# A nanobody against a Bacteriovoracales molybdopterin-binding domain protein

The starting design is a 119-residue nanobody set against an oxidoreductase molybdopterin-binding domain-containing protein from Bacteriovoracales. Every structure and change in binding described here comes from computation, with nothing measured at the bench.

Target, possibly one domain of the protein: MKTLVLSLALFGISAFAQIPRQKIKIMNQRLHKELKVVKVDYFTNIPSEEFYFVDPYQKNKKNKALAFSLENLFKHFAPDAKSVKLTAINLYQVIIQRNTERAKTTYVMYKQDGNWMENSDLGPLRVIRKGLGIIPNDKITKEGIDWIWMINEISFIYE

Starting nanobody: QVQLVESGGGLVQPGGSLRLSCAASGSISGLYNMGWYRQAPGEQRESVASMFNDGKTAYADSVKGRFTISRDNAKNTVALQMNSLKPEDTAVYYCHALRIEGSKAKEYWGQGTQVTVSS

Predicted complex (target, then binder):
Amino acid sequence: MKTLVLSLALFGISAFAQIPRQKIKIMNQRLHKELKVVKVDYFTNIPSEEFYFVDPYQKNKKNKALAFSLENLFKHFAPDAKSVKLTAINLYQVIIQRNTERAKTTYVMYKQDGNWMENSDLGPLRVIRKGLGIIPNDKITKEGIDWIWMINEISFIYE
Amino acid sequence: QVQLVESGGGLVQPGGSLRLSCAASGSISGLYNMGWYRQAPGEQRESVASMFNDGKTAYADSVKGRFTISRDNAKNTVALQMNSLKPEDTAVYYCHALRIEGSKAKEYWGQGTQVTVSS
């Protein structure tokens, strides 16, 4: 019996975990300059954590995130930047200020439950918050204003 | 299911105008946003304009001030008015709708309509 046949079957099952093709632009707004264009696996170079988060958009389901803090994002690309603008594939945008209480619990997730996220999984990158627990219904709109998903551009702002 | 049908593409000279229309049918309640994408030969598909549930709009920098997205609730259509067209606007234009269900996104695409800007 050829071992190669069994390996192909197992390999085919893992194909759902392939690195998404969606590229992410990294920009410097002061210079009006593109710094890098990367696929999501580039972000494994940023110190990251695994933790569970409660997803208010999935009826408070707990999901396991592999994510890096907003502070580690700044330290990696733009140590002196004051804020970051995140843009989704449909042009939705948010700006997140560095060094705020909110920013300290803000993370960028690039794997959910051990898997890369395609656009259909709200990937390649998604903002989440660590340690919030269940968000009350009357606070979901305010809390969710910057839980941006399907991010394909990260732009650093120095003002 | 949502079905999207585009119309209004064609050939136009530089500086000209075109109006694209997208008719949406089926289960359109709960759509997160609708918008327009374009794809030129050999390039990745890019978002051109979006309209969100609250009526706010967003545009790619390359089309701001020239393109206007609008909605006709009576006809259940979304339109893209394209003015001051340039050769670099030549592409297949796609109507797009996005539905969010839990942590999944469902995308709907039209068939595409060719826009050619040439002298």

Numbering runs sequentially along each chain, not by an antibody scheme. The nanobody's framework and CDR2 meet a target loop as it runs into a strand. Binder Tyr37 and Ser50 hydrogen-bond to the backbone of target Ile89 and Asn90, respectively, while binder Ser47 and Ala58 rest on target Leu91, and binder Phe52 on target Tyr92. From CDR1, Asn33 bonds to target Asn90 and Tyr32 leans on target Trp149.

CDR3 reaches across other target loops. Its Leu98 lies against Met150, Ile100 against Trp149, and Ser103 bonds to Gln58. Its Lys104 forms a salt bridge with Asp121, and Ala105 pairs backbones with Ser120.

Every swap below is in the nanobody. Each design is built on and compared with the parent sequence, meaning the most favorable one up to that point.

## CDR2 and the target strand

Following Phe52 to Tyr and Tyr59 to Thr, the complex is predicted to be about equally stable. Tyr52 keeps its ring against target Tyr92 and adds hydrogen bonds to the backbone of target Asn90 and Tyr92, which may only repay the cost of taking its hydroxyl out of water. Position 59 grazes target Leu91 with either side chain. The parent sequence stays.

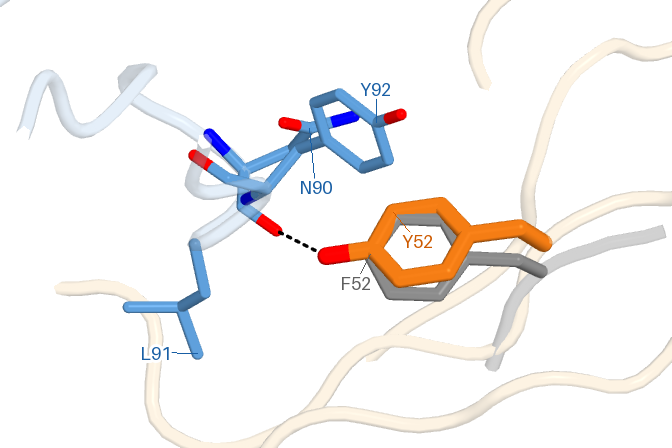
Phe52 to Tyr beside target Asn90, Leu91 and Tyr92, with the old side chain gray, the new one orange and target residues blue. The close-ups each come from a single predicted structure, whose polar contacts are dashed; the text counts only contacts that most of the models share.

## The contacts around Trp149 and Ser120

When introduced together, Leu98 to Met and Lys104 to Arg impair predicted binding. Met98 still lies against target Met150, and Arg104 keeps the salt bridge to target Asp121 while adding a bond to Ser120. Elsewhere, binder Ile100 leaves target Trp149, and binder Tyr37 and Ser103 lose their hydrogen bonds. Those losses may outweigh the gain, and neither swap is kept.

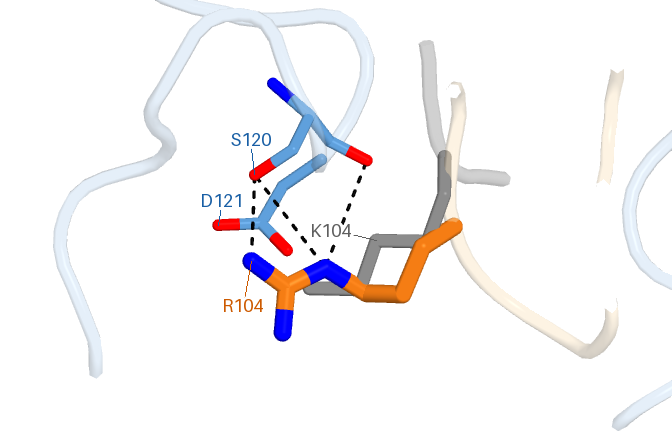
Lys104 to Arg with target Ser120 and Asp121.

Predicted affinity after Tyr32 to Val and Ala105 to Asp turns out far lower. The nanobody can no longer be placed reliably, so we can only reason from the old contacts. Valine removes the ring that met target Trp149, and aspartate puts a charge where a methyl group sat against target Ser120 and Met150. Either could be responsible, and both are dropped.

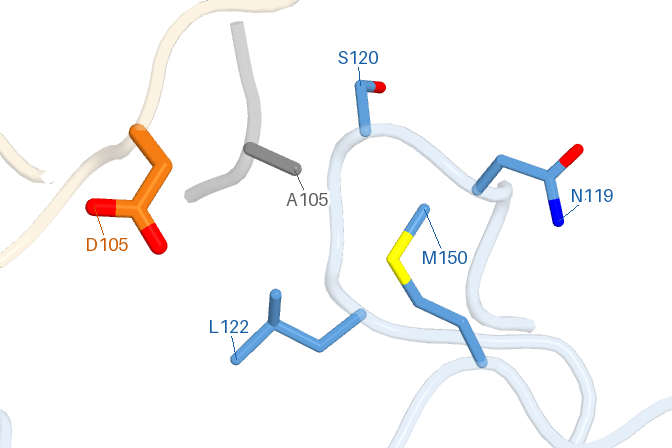
Ala105 to Asp, laid onto the parent's pose, near target Asn119, Ser120, Leu122 and Met150.

## Along Asn90, Leu91 and Tyr92

The combination of Asn33 to Leu, Phe52 to Trp and Ala58 to Trp seems to hurt predicted binding badly, and is discarded. No dependable arrangement emerges. Leucine cannot make the old hydrogen bond to target Asn90, and the tryptophans may be too bulky to lie against target Leu91 and Tyr92.

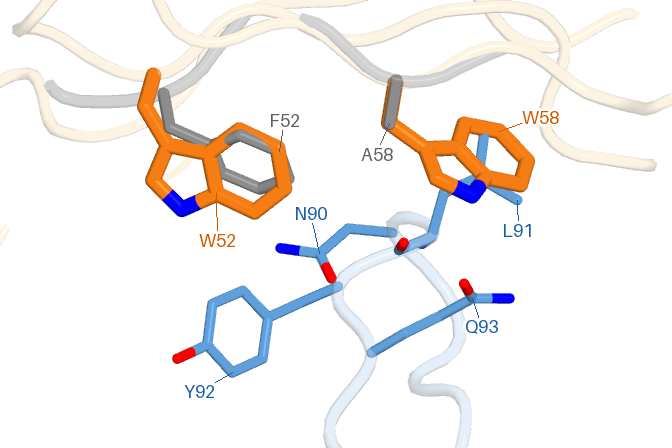
Phe52 to Trp and Ala58 to Trp, overlaid on the parent's pose, with target Asn90, Leu91, Tyr92 and Gln93.

## Trp149, Met150 and the CDR3 loop

With Tyr32 to Phe and Leu98 to Glu, the modelled complex is much less stable. Again the placement is too uncertain to read contacts. Phenylalanine retains the ring that faced target Trp149, so I suspect the carboxylate replacing a hydrophobic contact with target Met150, though the lost hydroxyl could matter too. The parent sequence is unchanged.

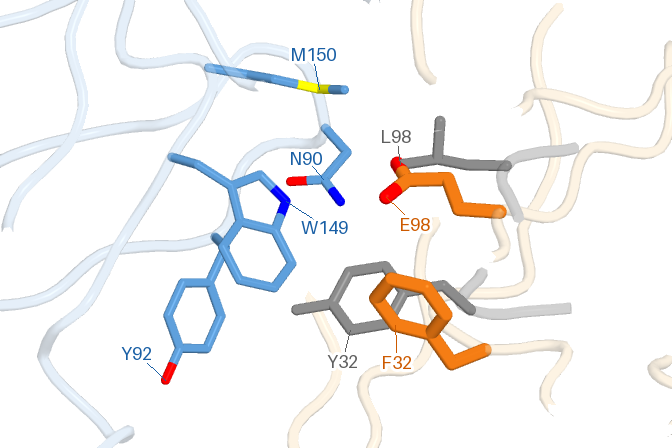
Leu98 to Glu and Tyr32 to Phe near target Asn90, Tyr92, Trp149 and Met150.

Introducing Ile100 to Pro and Ser103 to Asp severely impairs predicted binding, and neither is retained. The model offers no trustworthy complex. Proline restricts the backbone and may bend CDR3 away from target Trp149, while aspartate replaces a neutral partner of target Gln58 with a charged one.

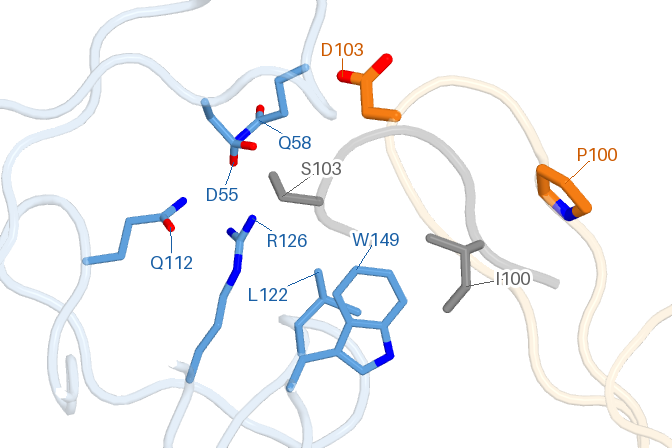
Ser103 to Asp and Ile100 to Pro, superposed on the parent's pose, among target Asp55, Gln58, Gln112, Leu122, Arg126 and Trp149.

Computed affinity following Leu98 to Tyr and Ile100 to Leu comes out higher. Where Leu98 lay against target Met150, Tyr98 hydrogen-bonds to target Trp149, and Leu100 preserves the hydrophobic contact with that tryptophan. An indole offers both a greasy face and an NH, so this pairing plausibly suits it. The gain comes even though binder Tyr37 and Ser103 lose their hydrogen bonds and binder Ala105 leaves Met150. This becomes the parent sequence.

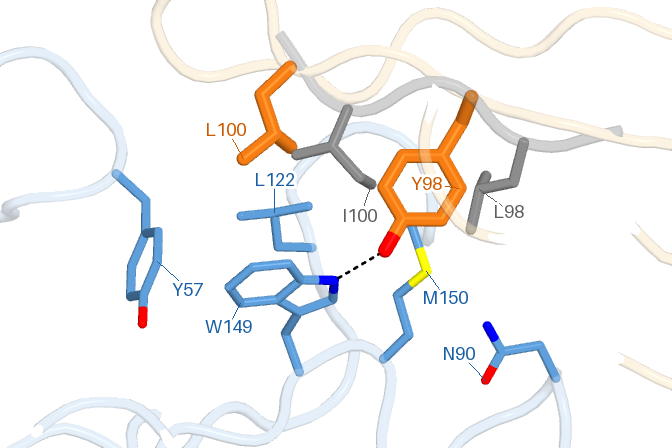
Ile100 to Leu and Leu98 to Tyr with target Tyr57, Asn90, Leu122, Trp149 and Met150.

## The CDR3 tip and the Gln58 loop

The pair Gly102 to Asp and Ser103 to Leu seems to help predicted binding. Both old residues only skimmed the target. Leu103 now lies along target Gln58 and Lys59 and bonds to Gln58 through its own backbone, whereas Asp102 finds no lasting partner. The contacts point toward position 103, but the swaps are not separated, and both are carried forward.

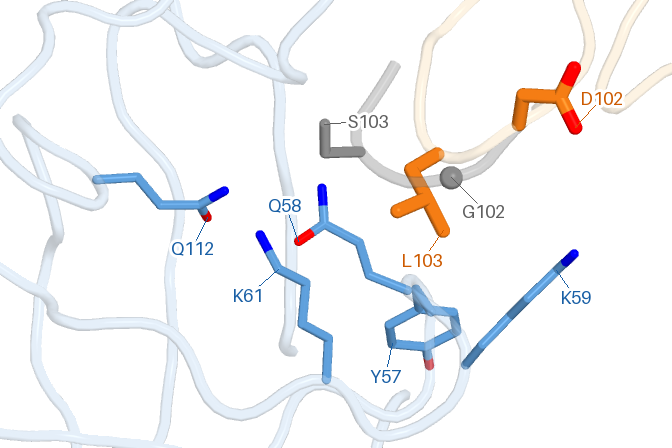
Ser103 to Leu and Gly102 to Asp beside target Tyr57, Gln58, Lys59, Lys61 and Gln112.

After Tyr59 to Phe and Leu103 to Phe, the complex is expected to be about as stable as before. Phe59 remains marginal to target Leu91. Phe103 stays against target Gln58 and trades target Lys59 for Lys61, but the backbone bond is gone. The larger ring brings no apparent net benefit, so the parent sequence stands.

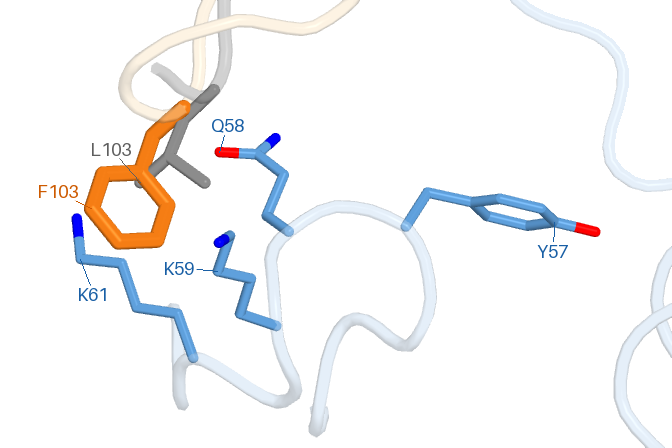
Leu103 to Phe with target Tyr57, Gln58, Lys59 and Lys61.

## CDR1 and the edge of CDR2

Placed in this binder, Tyr32 to Asp and Tyr59 to Arg greatly impair predicted binding. Asp32 gives up the contact with target Trp149, while Arg59 merely brushes target Leu91. Binder Leu103 slips off target Lys59, which gains a salt bridge with binder Asp102. Losing the ring at 32 looks the likelier cause, and the design is set aside.

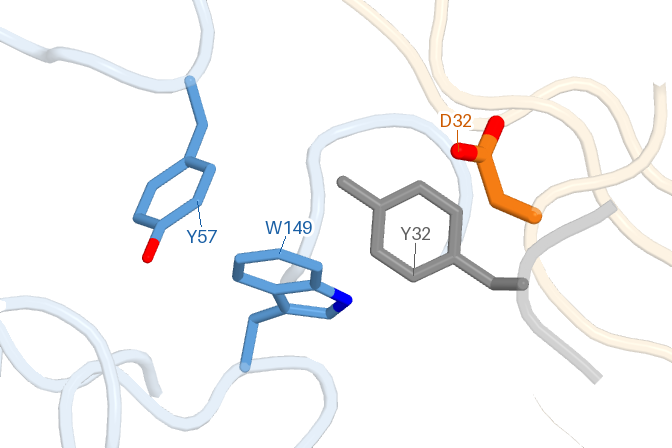
Tyr32 to Asp near target Tyr57 and Trp149.

Predicted affinity with Tyr32 to Asp, Ala58 to Leu and Tyr59 to His is far lower. Leu58 extends from target Leu91 to Tyr92, His59 stays peripheral, and neighboring binder residues settle against target Ile89 and Asn90. But Asp32 again fails to hold target Trp149, and binder Leu103 again leaves target Lys59. Extra packing near the strand apparently cannot compensate, and none of these swaps is kept.

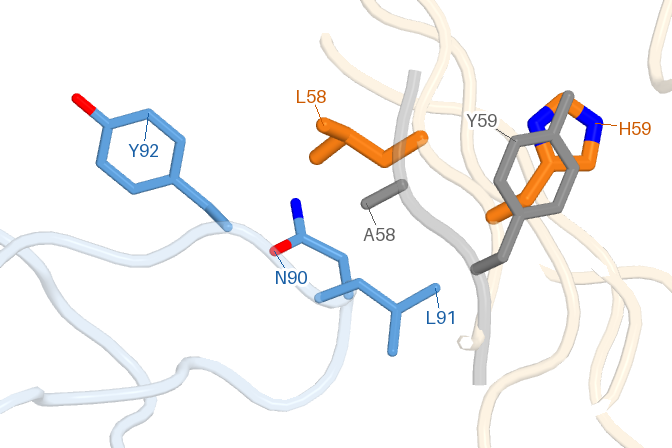
Ala58 to Leu and Tyr59 to His against target Asn90, Leu91 and Tyr92.

## CDR3 between Tyr57 and Asp121

The set of Leu103 to Gly, Lys104 to Arg and Lys106 to Glu appears to help predicted binding. Gly103 gives up leucine's contacts with target Gln58 and Lys59 and pairs its backbone with that of target Tyr57. Arg104 holds target Asp121 and adds a bond to Ser120, while position 106 has no stable contact before or after. Binder Leu100 now reaches target Leu122 and binder Asp102 bonds through its backbone to target Gln58, although binder Tyr98 comes off target Met150.

Glycine's flexibility may let the loop seat more closely. Arg104 made the same contacts in an earlier, weaker design, so it is no guarantee of a gain. All three swaps enter the parent sequence.

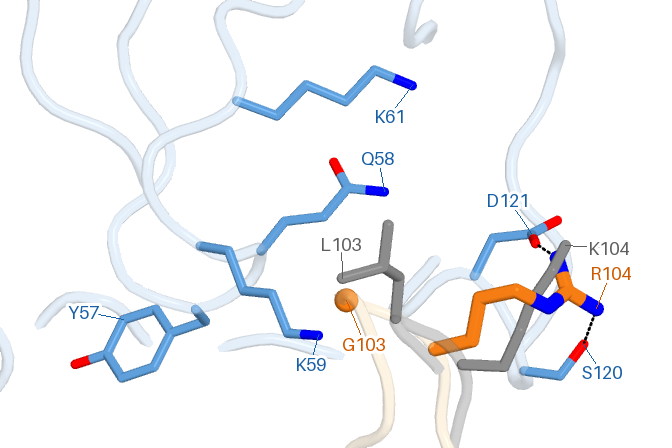
Leu103 to Gly and Lys104 to Arg with target Tyr57, Gln58, Lys59, Lys61, Ser120 and Asp121.

## CDR1 beside Trp149

Following Gly30 to Lys and Tyr32 to Val, the computed complex is less stable. Position 30 stays clear of the target. Val32 still touches target Trp149, but binder Tyr98 loses its hydrogen bond to that residue and lies against target Met150. Perhaps the ring at 32 helps hold this arrangement together. The parent sequence is retained.

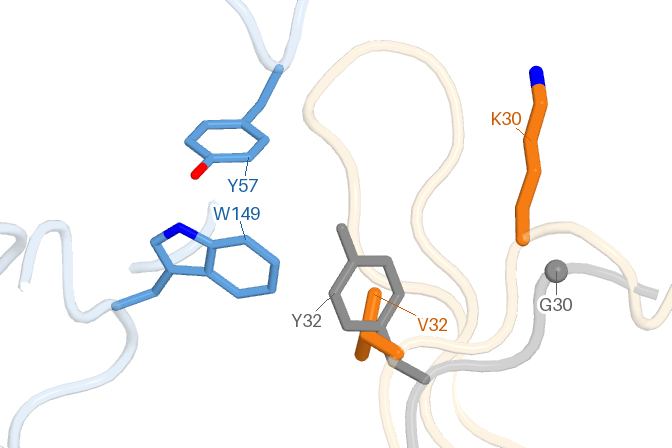
Tyr32 to Val and Gly30 to Lys near target Tyr57 and Trp149.

## The Leu91 and Tyr57 contacts

Together, Ala58 to Asn and Gly103 to Lys sharply impair predicted binding, and are rejected. No convincing placement remains. Asparagine brings a polar amide to target Leu91, and lysine brings positive charge to a lysine-rich target loop, where it may also disturb the backbone pairing with target Tyr57.

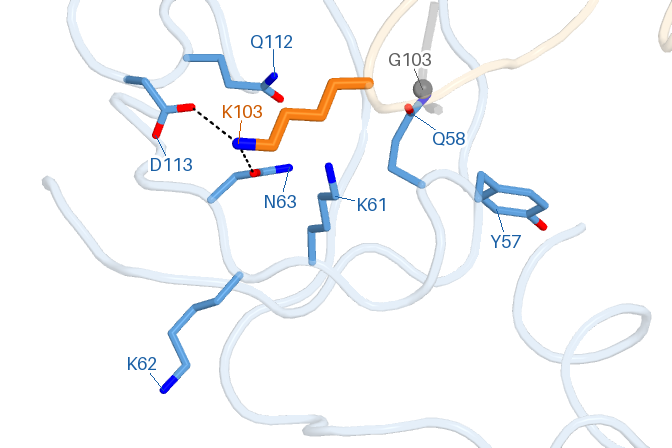
Gly103 to Lys among target Tyr57, Gln58, Lys61, Lys62, Asn63, Gln112 and Asp113.

## The base of CDR3

Modelled affinity after Tyr98 to Leu and Arg99 to Tyr turns out far lower. Leu98 returns to target Met150, forfeiting the bond to Trp149, and neither residue at 99 engages the target. Binder Asn33 and Tyr37 recover their original hydrogen bonds, but binder Leu100 leaves target Tyr57 and binder Asp102 loses its bond to target Gln58. Neither swap is adopted.

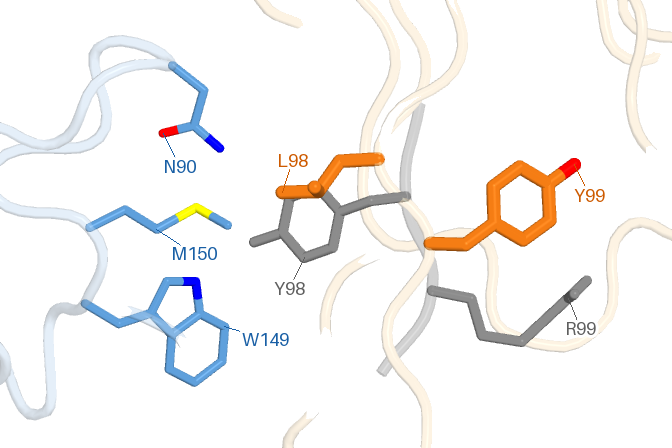
Tyr98 to Leu and Arg99 to Tyr near target Asn90, Trp149 and Met150.

Combining Gly30 to Lys, Tyr98 to Leu and Glu101 to Ser seems to hurt predicted binding. Positions 30 and 101 have no steady partner either way. Leu98 again trades the Trp149 bond for contact with target Met150, the Asn33 and Tyr37 bonds return, and binder Asp102 lets go of target Gln58. The repeat suggests that Tyr98 helps position CDR3, though the contacts do not clearly explain why this loss is smaller. The parent sequence stays.

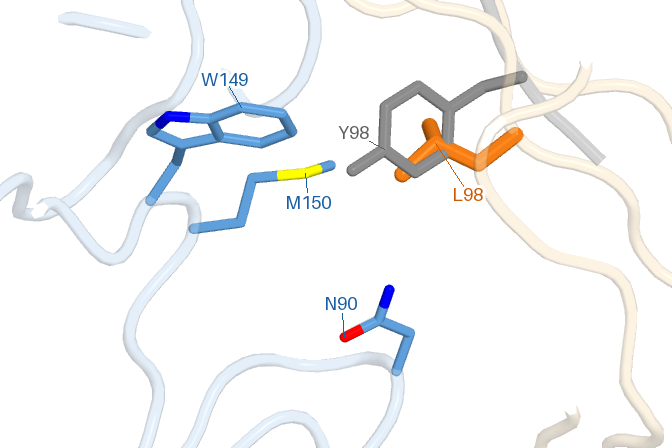
Tyr98 to Leu with target Asn90, Trp149 and Met150.

## What the target asks of a binder

The best design overall carries Tyr98, Leu100, Asp102, Gly103, Arg104 and Glu106, all in CDR3. It is predicted to bind far better than the start, with a confidently modelled interface.

Final nanobody: QVQLVESGGGLVQPGGSLRLSCAASGSISGLYNMGWYRQAPGEQRESVASMFNDGKTAYADSVKGRFTISRDNAKNTVALQMNSLKPEDTAVYYCHAYRLEDGRAEEYWGQGTQVTVSS

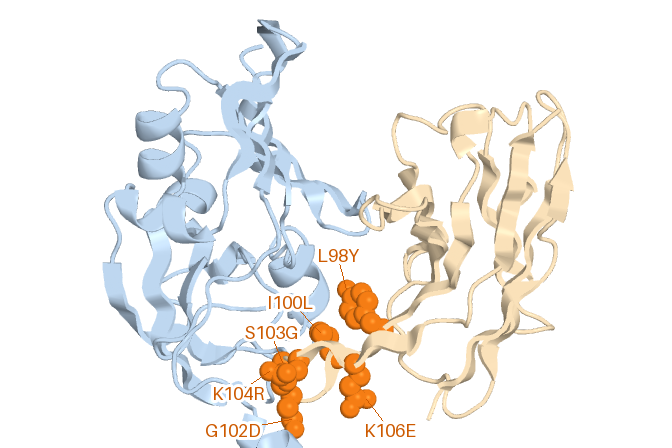
The whole final complex, target pale blue and binder pale orange, with side chains that differ from the start as orange spheres.

Because the swaps came in groups, single-position preferences are inferences. The predictions favor surrounding target Trp149 with an aromatic Tyr32, a hydrogen-bonding Tyr98 and a hydrophobic Leu100 that also reaches target Tyr57 and Leu122. At the CDR3 tip they favor backbone bonds to the target loop, from Gly103 to Tyr57 and from Asp102 to Gln58, with the aspartate's charge meeting target Lys59. Beyond that, a basic residue at 104 pairs with target Asp121, and a small Ala105 fits against target Ser120.

Near the strand, they favor leaving binder Ser47, Ser50 and Ala58 small and position 52 as Phe or Tyr, while position 59 appears tolerant. They argue against replacing Tyr32 or Ala58, against acids at 98 or 105, proline at 100 and either charge at 103. Extra contacts near the strand bring no predicted gain in these designs, especially when the hold on Trp149 loosens.